# Side-chain replacements in a minibinder against the PAN1 EH domain

The binder covered a largely helical face of the EH domain of PAN1, an actin cytoskeleton-regulatory complex protein from Kluyveromyces lactis. Aromatic and aliphatic side chains formed the middle of this surface, with polar and charged groups around the rim. Two helices of the 77-residue minibinder, joined by a loop, lay across it.

Target sequence: DQAKFEKLFRSVVTPGSNTITGDQCRNILVKSGLQPHQLAKIWTLSDTNKAGVLLFPEFALAMYLVNSVLQGDSIPYELDSRTKAEVSSF

Starting binder sequence: SERERAERILAFFALIMRLFARAVETPGGSERARRIIAKWATESFEKMKRRFERQGFTDLVRELERHYEEGIKIIRS

This is the structural model for those sequences.
């Protein structure tokens, strides 16, 4: 079980990298049970820099949105400016 | 059922908490990133806890709290 978790973790997080690719994120997103179109929208909202990858704070926002939708909330059309600034890196 | 849905949401949250705790133990993480991760994890936790309490799923609240406490202390350490 620890070995299975470690394999999953390595499929999402690359040593030495501070970003998560769409393919890596998908390895976690599919476990949520949400529909592909919901996951795609959440990805788009979370990639606040339009970089094609997520920073770890953006990934945390994505997981929050997934959890919120699992609980029955709608996906917001857009994020407010404060949230975007908060999860953006540099 | 509502119960089965709550169990699936809890399972996903537990996985994500474990993932974040493991990620912050990787060298090179920033203090700012850890604080933002902790914020979003805590907000998810509080929302789920309130929902489970309203639904009367007190056993799931205890399980949720255990997963949150185990992960958050690592994330904030």
């Amino acid at each position: 079980d620890q070995a299975k978790f470690e394999k999953l973790f390595r499929s999402v997080v690359t040593p030495g990298s501070n970003t998560i690719t769409g393919d890596q994120c998908r390895n976690i997103l599919v476990k949520s049970g949400l529909q592909p179109h919901q996951l795609a929208k959440i990805w788009t909202l979370s990639d606040t820099n339009k970089a094609g990858v997520l920073l770890f704070p953006e990934f945390a926002l994505a997981m929050y949105l997934v959890n919120s939708v699992l609980q029955g909330d709608s996906i917001p059309y857009e994020l407010d400016s404060r949230t975007k600034a908060e999860v953006s890196s540099f | 059922s509502e119960r089965e849905r709550a169990e699936r949401i809890l399972a996903f949250f537990a996985l994500i908490m474990r993932l974040f705790a493991r990620a912050v133990e990787t060298p090179g993480g920033s203090e700012r990133a850890r604080r933002i991760i902790a914020k979003w994890a805590t907000e998810s936790f509080e929302k789920m806890k309130r929902r489970f309490e309203r639904q009367g799923f007190t056993d799931l609240v205890r399980e949720l709290e255990r997963h949150y406490e185990e992960g958050i202390k690592i994330i904030r350490s």

All structures were modeled, and the effects on binding are estimates that no experiment has tested. Each step was made on, and compared with, the working design, meaning the best variant up to that point.

## 1. I16T+R32A

Predicted binding was stronger with I16T+R32A, which became the working design. In the first helix, threonine kept isoleucine's contact with target M63 and added a hydrogen bond to target N67, suiting a partly polar site. In the second, alanine gave up arginine's hydrogen bonds to the target backbone at E86 and S88.

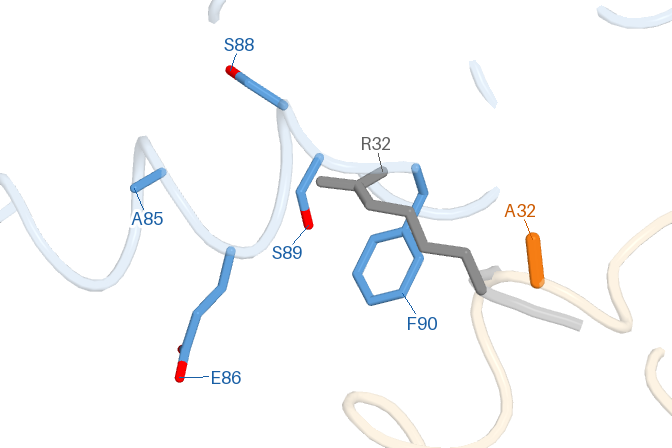
R32A near target E86, S88 and F90, with the old side chain gray, the new one orange and target residues blue. The close-ups each come from a single predicted structure, whose polar contacts are dashed; only those that persist from model to model count as bonds in the text.

## 2. R22A+A33E

R22A+A33E was predicted to impair binding. In the first helix, alanine 22 still touched target F9 but lost F5 and the salt bridge to E6. In the second, glutamate 33 put a charge against nonpolar target F56, P57 and F90. Either change could have been costly.

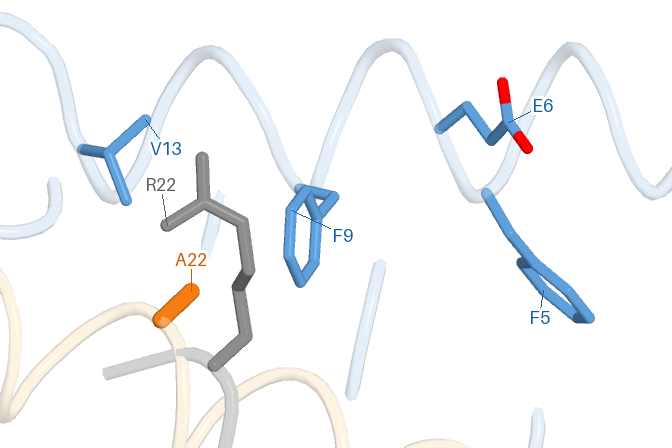
R22A beside target F5, E6 and F9.

## 3. R18I+A33S+M48L

The calculation disfavored R18I+A33S+M48L. Binder position 18 traded a hydrogen bond to target Q2 and contact with F5 for contact with F9. Serine 33 met target F90 instead of P57, and leucine 48 retained only packing against target Q71. The whole binder also shifted, obscuring the individual effects.

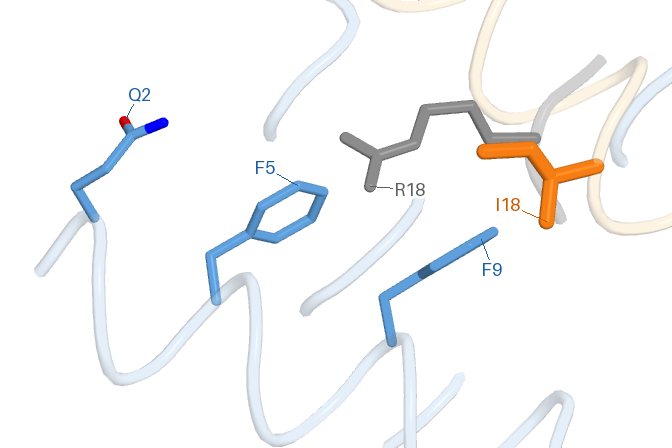
R18I with target Q2, F5 and F9.

## 4. G28D+K39R+W40F

With G28D+K39R+W40F, predicted affinity was higher, and all three were carried forward. On the second helix, arginine 39 preserved the salt bridge to target E86, added a hydrogen bond to T83 and lay against R82 despite their like charges. Phenylalanine 40 kept tryptophan's contacts with target A60, L61, Y64 and V87 and added T83. Aspartate 28, in the loop, had no steady target partner, so the helical pair seemed the likelier cause, though neither was isolated.

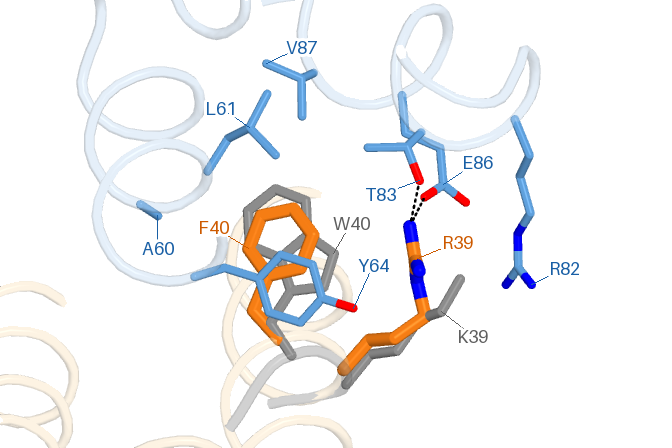
W40F and K39R among target A60, L61, Y64, R82, T83 and E86.

## 5. A32R

Predicted binding was essentially unchanged by the reversal A32R, and alanine stayed. Arginine formed hydrogen bonds to target S89 and the E86 backbone, perhaps too exposed to water to help. By inference, I16T had supplied the gain in step 1.

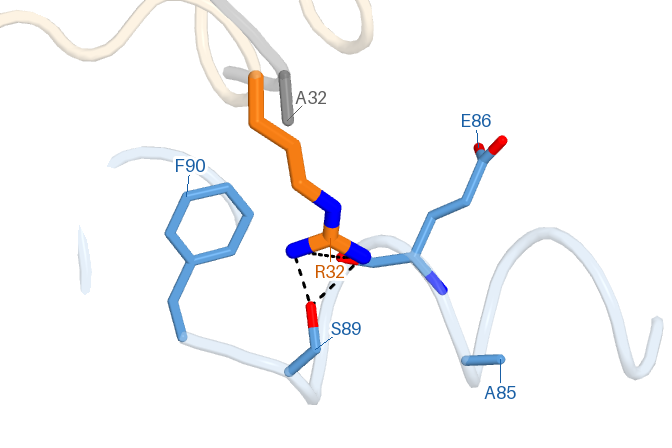
A32R next to target E86, S89 and F90.

## 6. T26R+R51Q

T26R+R51Q was neither favored nor disfavored by the calculation and was not retained. Arginine in the binder loop reached target V13, which threonine had only grazed. Glutamine 51, on the second helix, lost the hydrogen bond to the target Q71 backbone. These peripheral changes may have been small or may have canceled.

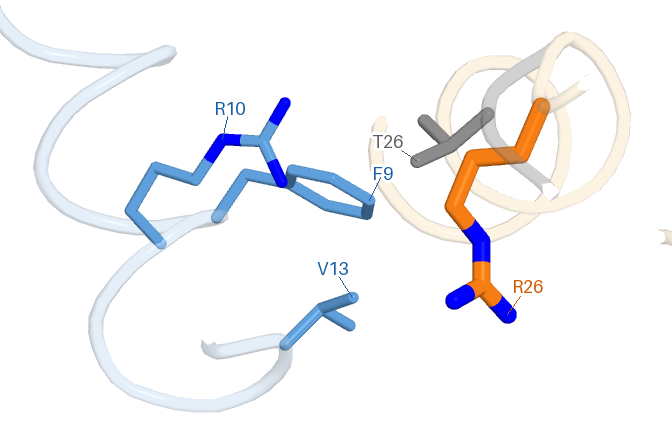
T26R near target F9, R10 and V13.

## 7. R22E+S30F+R39N

Predicted binding was far weaker after R22E+S30F+R39N. Reversing the charge at binder position 22 removed the salt bridge to target E6 and the packing against F5 and F9, leaving a contact with V13. Asparagine 39 lost target R82, T83 and E86, while phenylalanine 30 in the loop merely brushed target F56. Losing an arginine anchor from each helix probably explained the drop, even though binder R18 took over the pairing with target E6.

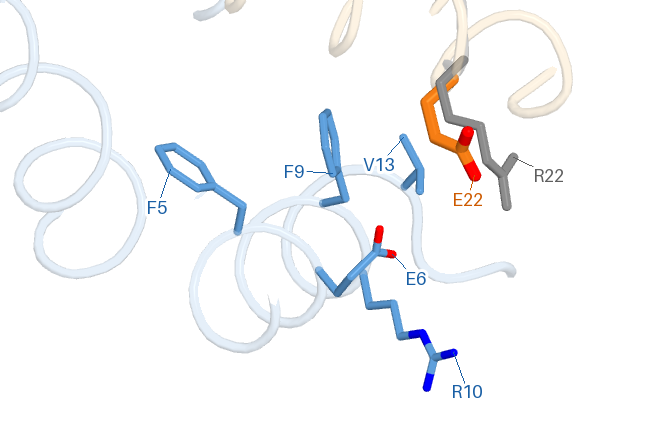
R22E with target F5, E6, F9, R10 and V13.

## 8. T26K

T26K left predicted affinity about the same and was set aside. Threonine had only skimmed target F9, R10 and V13, and lysine found no lasting contact, suggesting that this loop position contributed little.

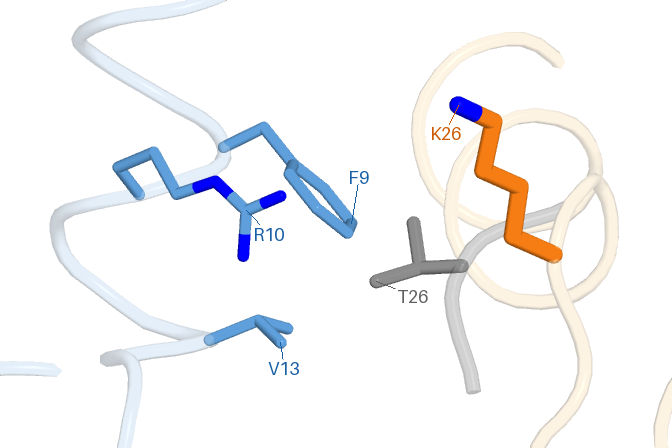
T26K and target F9, R10 and V13.

## 9. R18I+M48L

R18I+M48L reduced predicted binding, this time without A33S. Leucine preserved methionine's contacts with target Q71. Isoleucine stayed against target F5 but could not supply the hydrogen bond to Q2, and binder L19 and R22 both lost target F5. The contacts therefore pointed toward R18I as the liability.

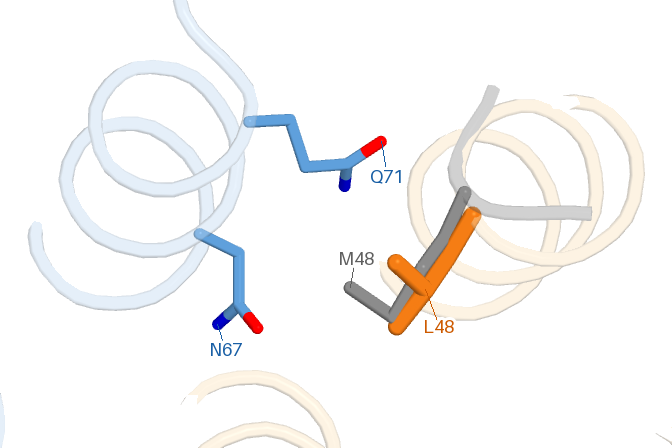
M48L beside target N67 and Q71.

## 10. F12K+F40Y

The calculation strongly disfavored F12K+F40Y. The binder could no longer be placed reliably, so there were no new contacts to interpret. Binder F12 had sat among target K31, S32, M63, V66, N67 and L70, where burying a lysine would probably be expensive. Tyrosine 40 also added a hydroxyl at a mostly nonpolar site and may have shared the blame.

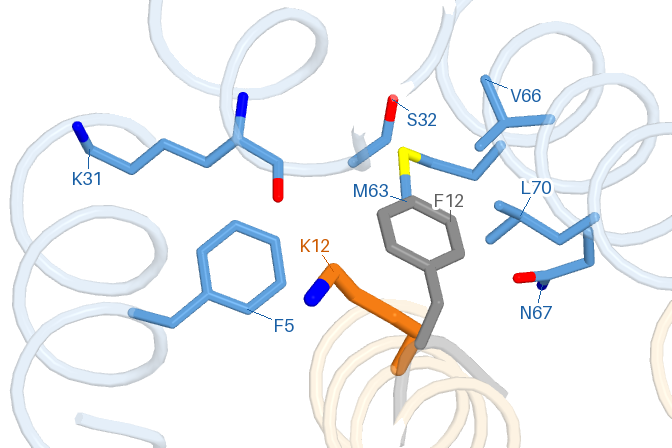
F12K with target K31, S32, M63, V66, N67 and L70.

## 11. F13Q+F20W+R39H

Predicted affinity was lower for F13Q+F20W+R39H. On the first helix, glutamine 13 made a backbone hydrogen bond to target N67, and tryptophan 20 added contact with target Y64 and a hydrogen bond to the A60 backbone. Histidine 39, however, kept none of arginine's interactions. That loss, or crowding by the larger ring at position 20, may have outweighed the additions.

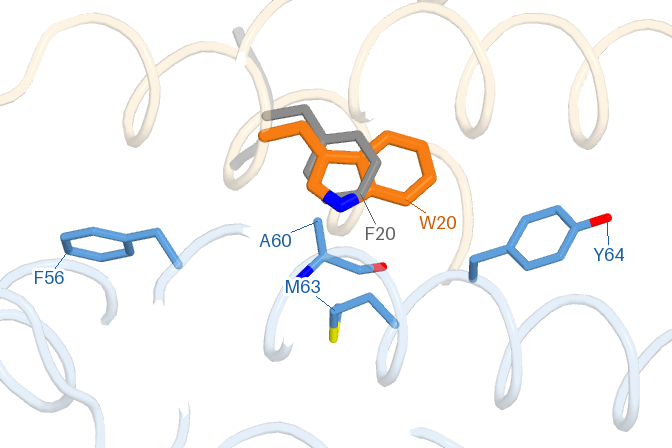
F20W among target F56, A60, M63 and Y64.

## 12. F20L+T26E+I36W

F20L+T26E+I36W was predicted to impair binding. Leucine 20 exchanged target M63 for F56 and Y64, glutamate 26 formed a salt bridge to target R10, and tryptophan 36 extended to target P57 and L61. Meanwhile binder R39 lost its hydrogen bond to target T83, and binder F40 lost target A60. The bulky tryptophan may have displaced its neighbors on the second helix.

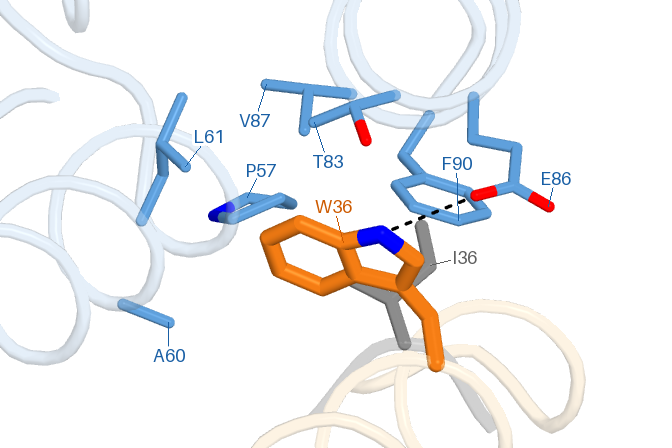
I36W against target P57, L61, E86, V87 and F90.

## 13. S44N

Predicted binding was slightly improved by S44N, which joined the working design. Serine, on the second helix, had scarcely reached the target. The longer asparagine rested against target Y64 and N67 and hydrogen-bonded to S68 and the Y64 backbone, so an amide appeared to suit this polar edge.

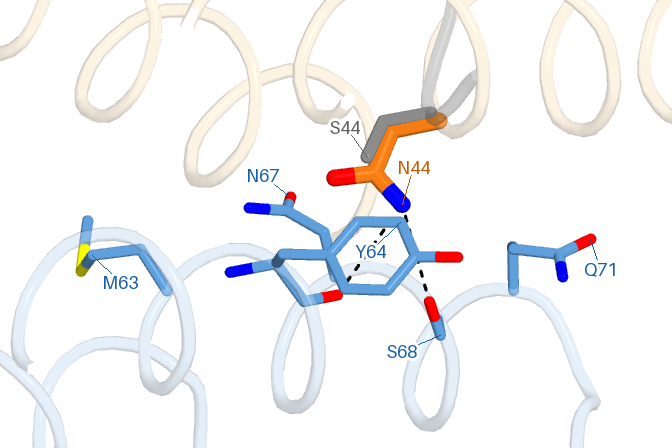
S44N beside target Y64, N67 and S68.

## 14. T26R+R51Q

Repeated on the new working design, T26R+R51Q again left predicted binding about level and was not kept. As before, arginine 26 gained target V13 while glutamine 51 gave up the hydrogen bond to the target Q71 backbone.

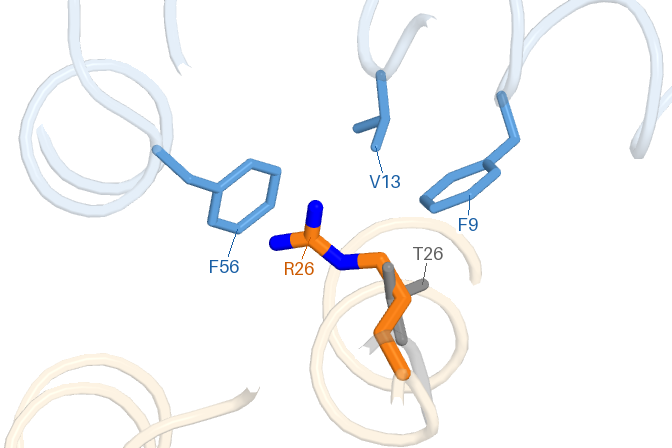
T26R with target F9, V13 and F56.

## 15. F13T

F13T made predicted binding weaker. Phenylalanine had hydrogen-bonded to target N67 through its backbone, and threonine also bonded to that residue, so the local contacts did not explain the result. Binder I9 and A23 lost target Q71 and F9, respectively, hinting at a change in how the first helix sat.

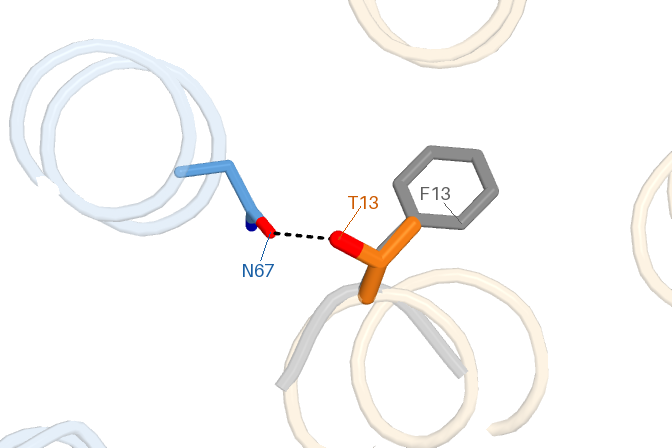
F13T next to target N67.

## 16. N44S+K47R

Predicted affinity hardly moved with N44S+K47R, so the working design stood. Serine surrendered asparagine's hydrogen bonds, but arginine 47, a helical turn away, picked up target S68 while keeping lysine's salt bridge to target D73. One replacement may have compensated for the other.

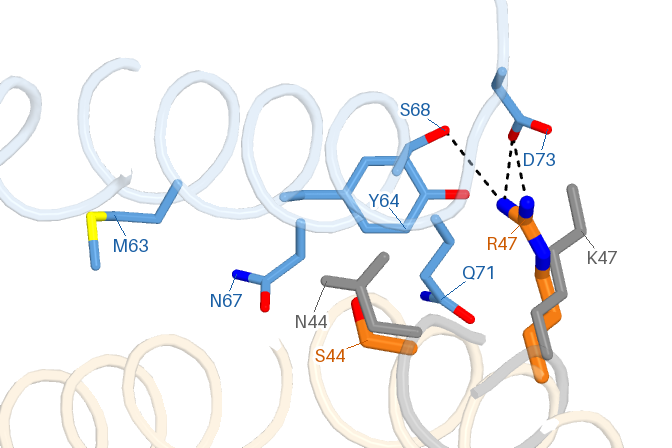
N44S and K47R near target Y64, N67, S68, Q71 and D73.

## 17. F20L+M48A

F20L+M48A made little difference to predicted binding and was not adopted. Leucine 20 kept target A60 and traded M63 for F56 and F59. Alanine 48 lost methionine's packing but made a backbone hydrogen bond to target Q71. Binder R39 also lost target R82 and T83, so those contacts seemed dispensable here. The tolerance of leucine suggested that I36W or T26E had caused the decline in step 12.

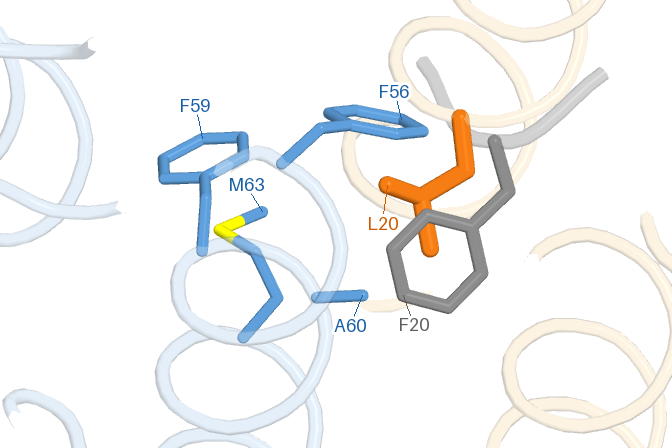
F20L among target F56, F59, A60 and M63.

## 18. R22A+N44R

R22A+N44R was disfavored by the calculation. Arginine 44 exchanged asparagine's hydrogen bonds for one to target Q71 and a salt bridge to D73. Alanine 22 again lost target E6 and F5, and binder L19 came away from target F5 and F9. The resemblance to step 2 implicated R22A, without isolating it.

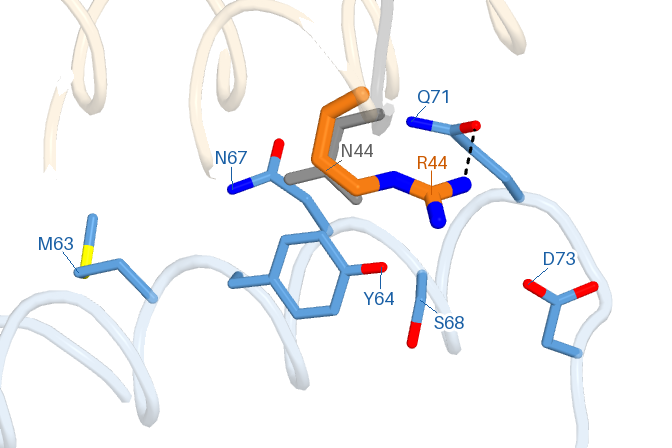
N44R with target Y64, N67, S68, Q71 and D73.

## 19. R18E+R22A

Predicted binding was reduced by R18E+R22A. The hydrogen bond to target Q2 and the salt bridge to E6 both disappeared, and binder L19 and A23 lost contact with target F9. The two arginines probably helped hold these nonpolar neighbors against the target's aromatic patch.

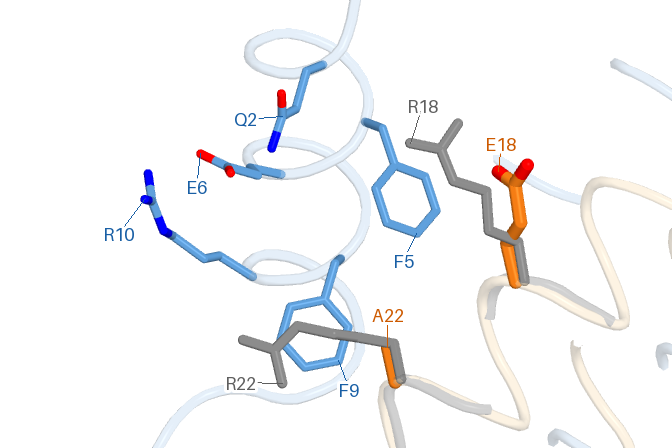
R22A and R18E beside target Q2, F5, E6 and F9.

## The best design and what the target favors

The best design was that of step 13, carrying I16T+G28D+R32A+K39R+W40F+S44N. Its predicted binding was far stronger than that of the start, and its interface was modeled with confidence.

Final binder sequence: SERERAERILAFFALTMRLFARAVETPDGSEAARRIIARFATENFEKMKRRFERQGFTDLVRELERHYEEGIKIIRS

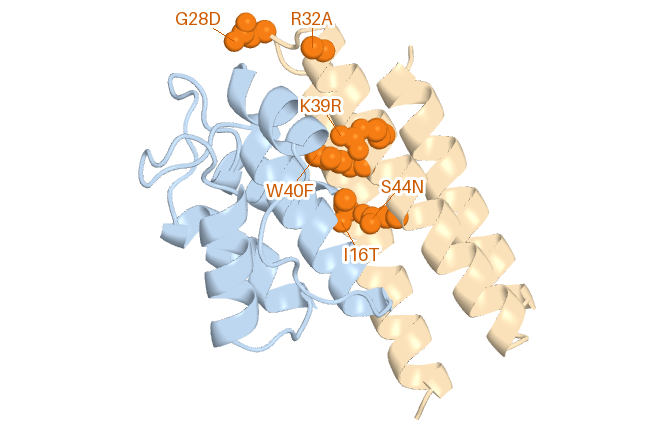
The final complex, with the target pale blue, the binder pale orange and side chains that differ from the start as orange spheres.

The predictions favored a nonpolar center, with binder F12 against target M63, V66 and L70, and binder F40 against target A60, L61 and Y64. Moderately sized hydrophobic side chains at binder positions 19, 20 and 36 completed it, and phenylalanine was preferred to threonine at 13. Beside this center, the calculation favored compact hydrogen-bonding groups: binder T16 for target N67 and, by a slight margin, binder N44 for target Y64 and S68.

At the rim, the favored designs had arginines at binder positions 18, 22 and 39, reaching target Q2, E6 and E86, respectively, whereas binder positions 26, 32 and 51 appeared tolerant. The predictions argued against removing those arginines, placing charge against nonpolar surface at binder positions 12 or 33, and introducing tryptophan at 20 or 36, although each of these cautions rested on replacements made in combination.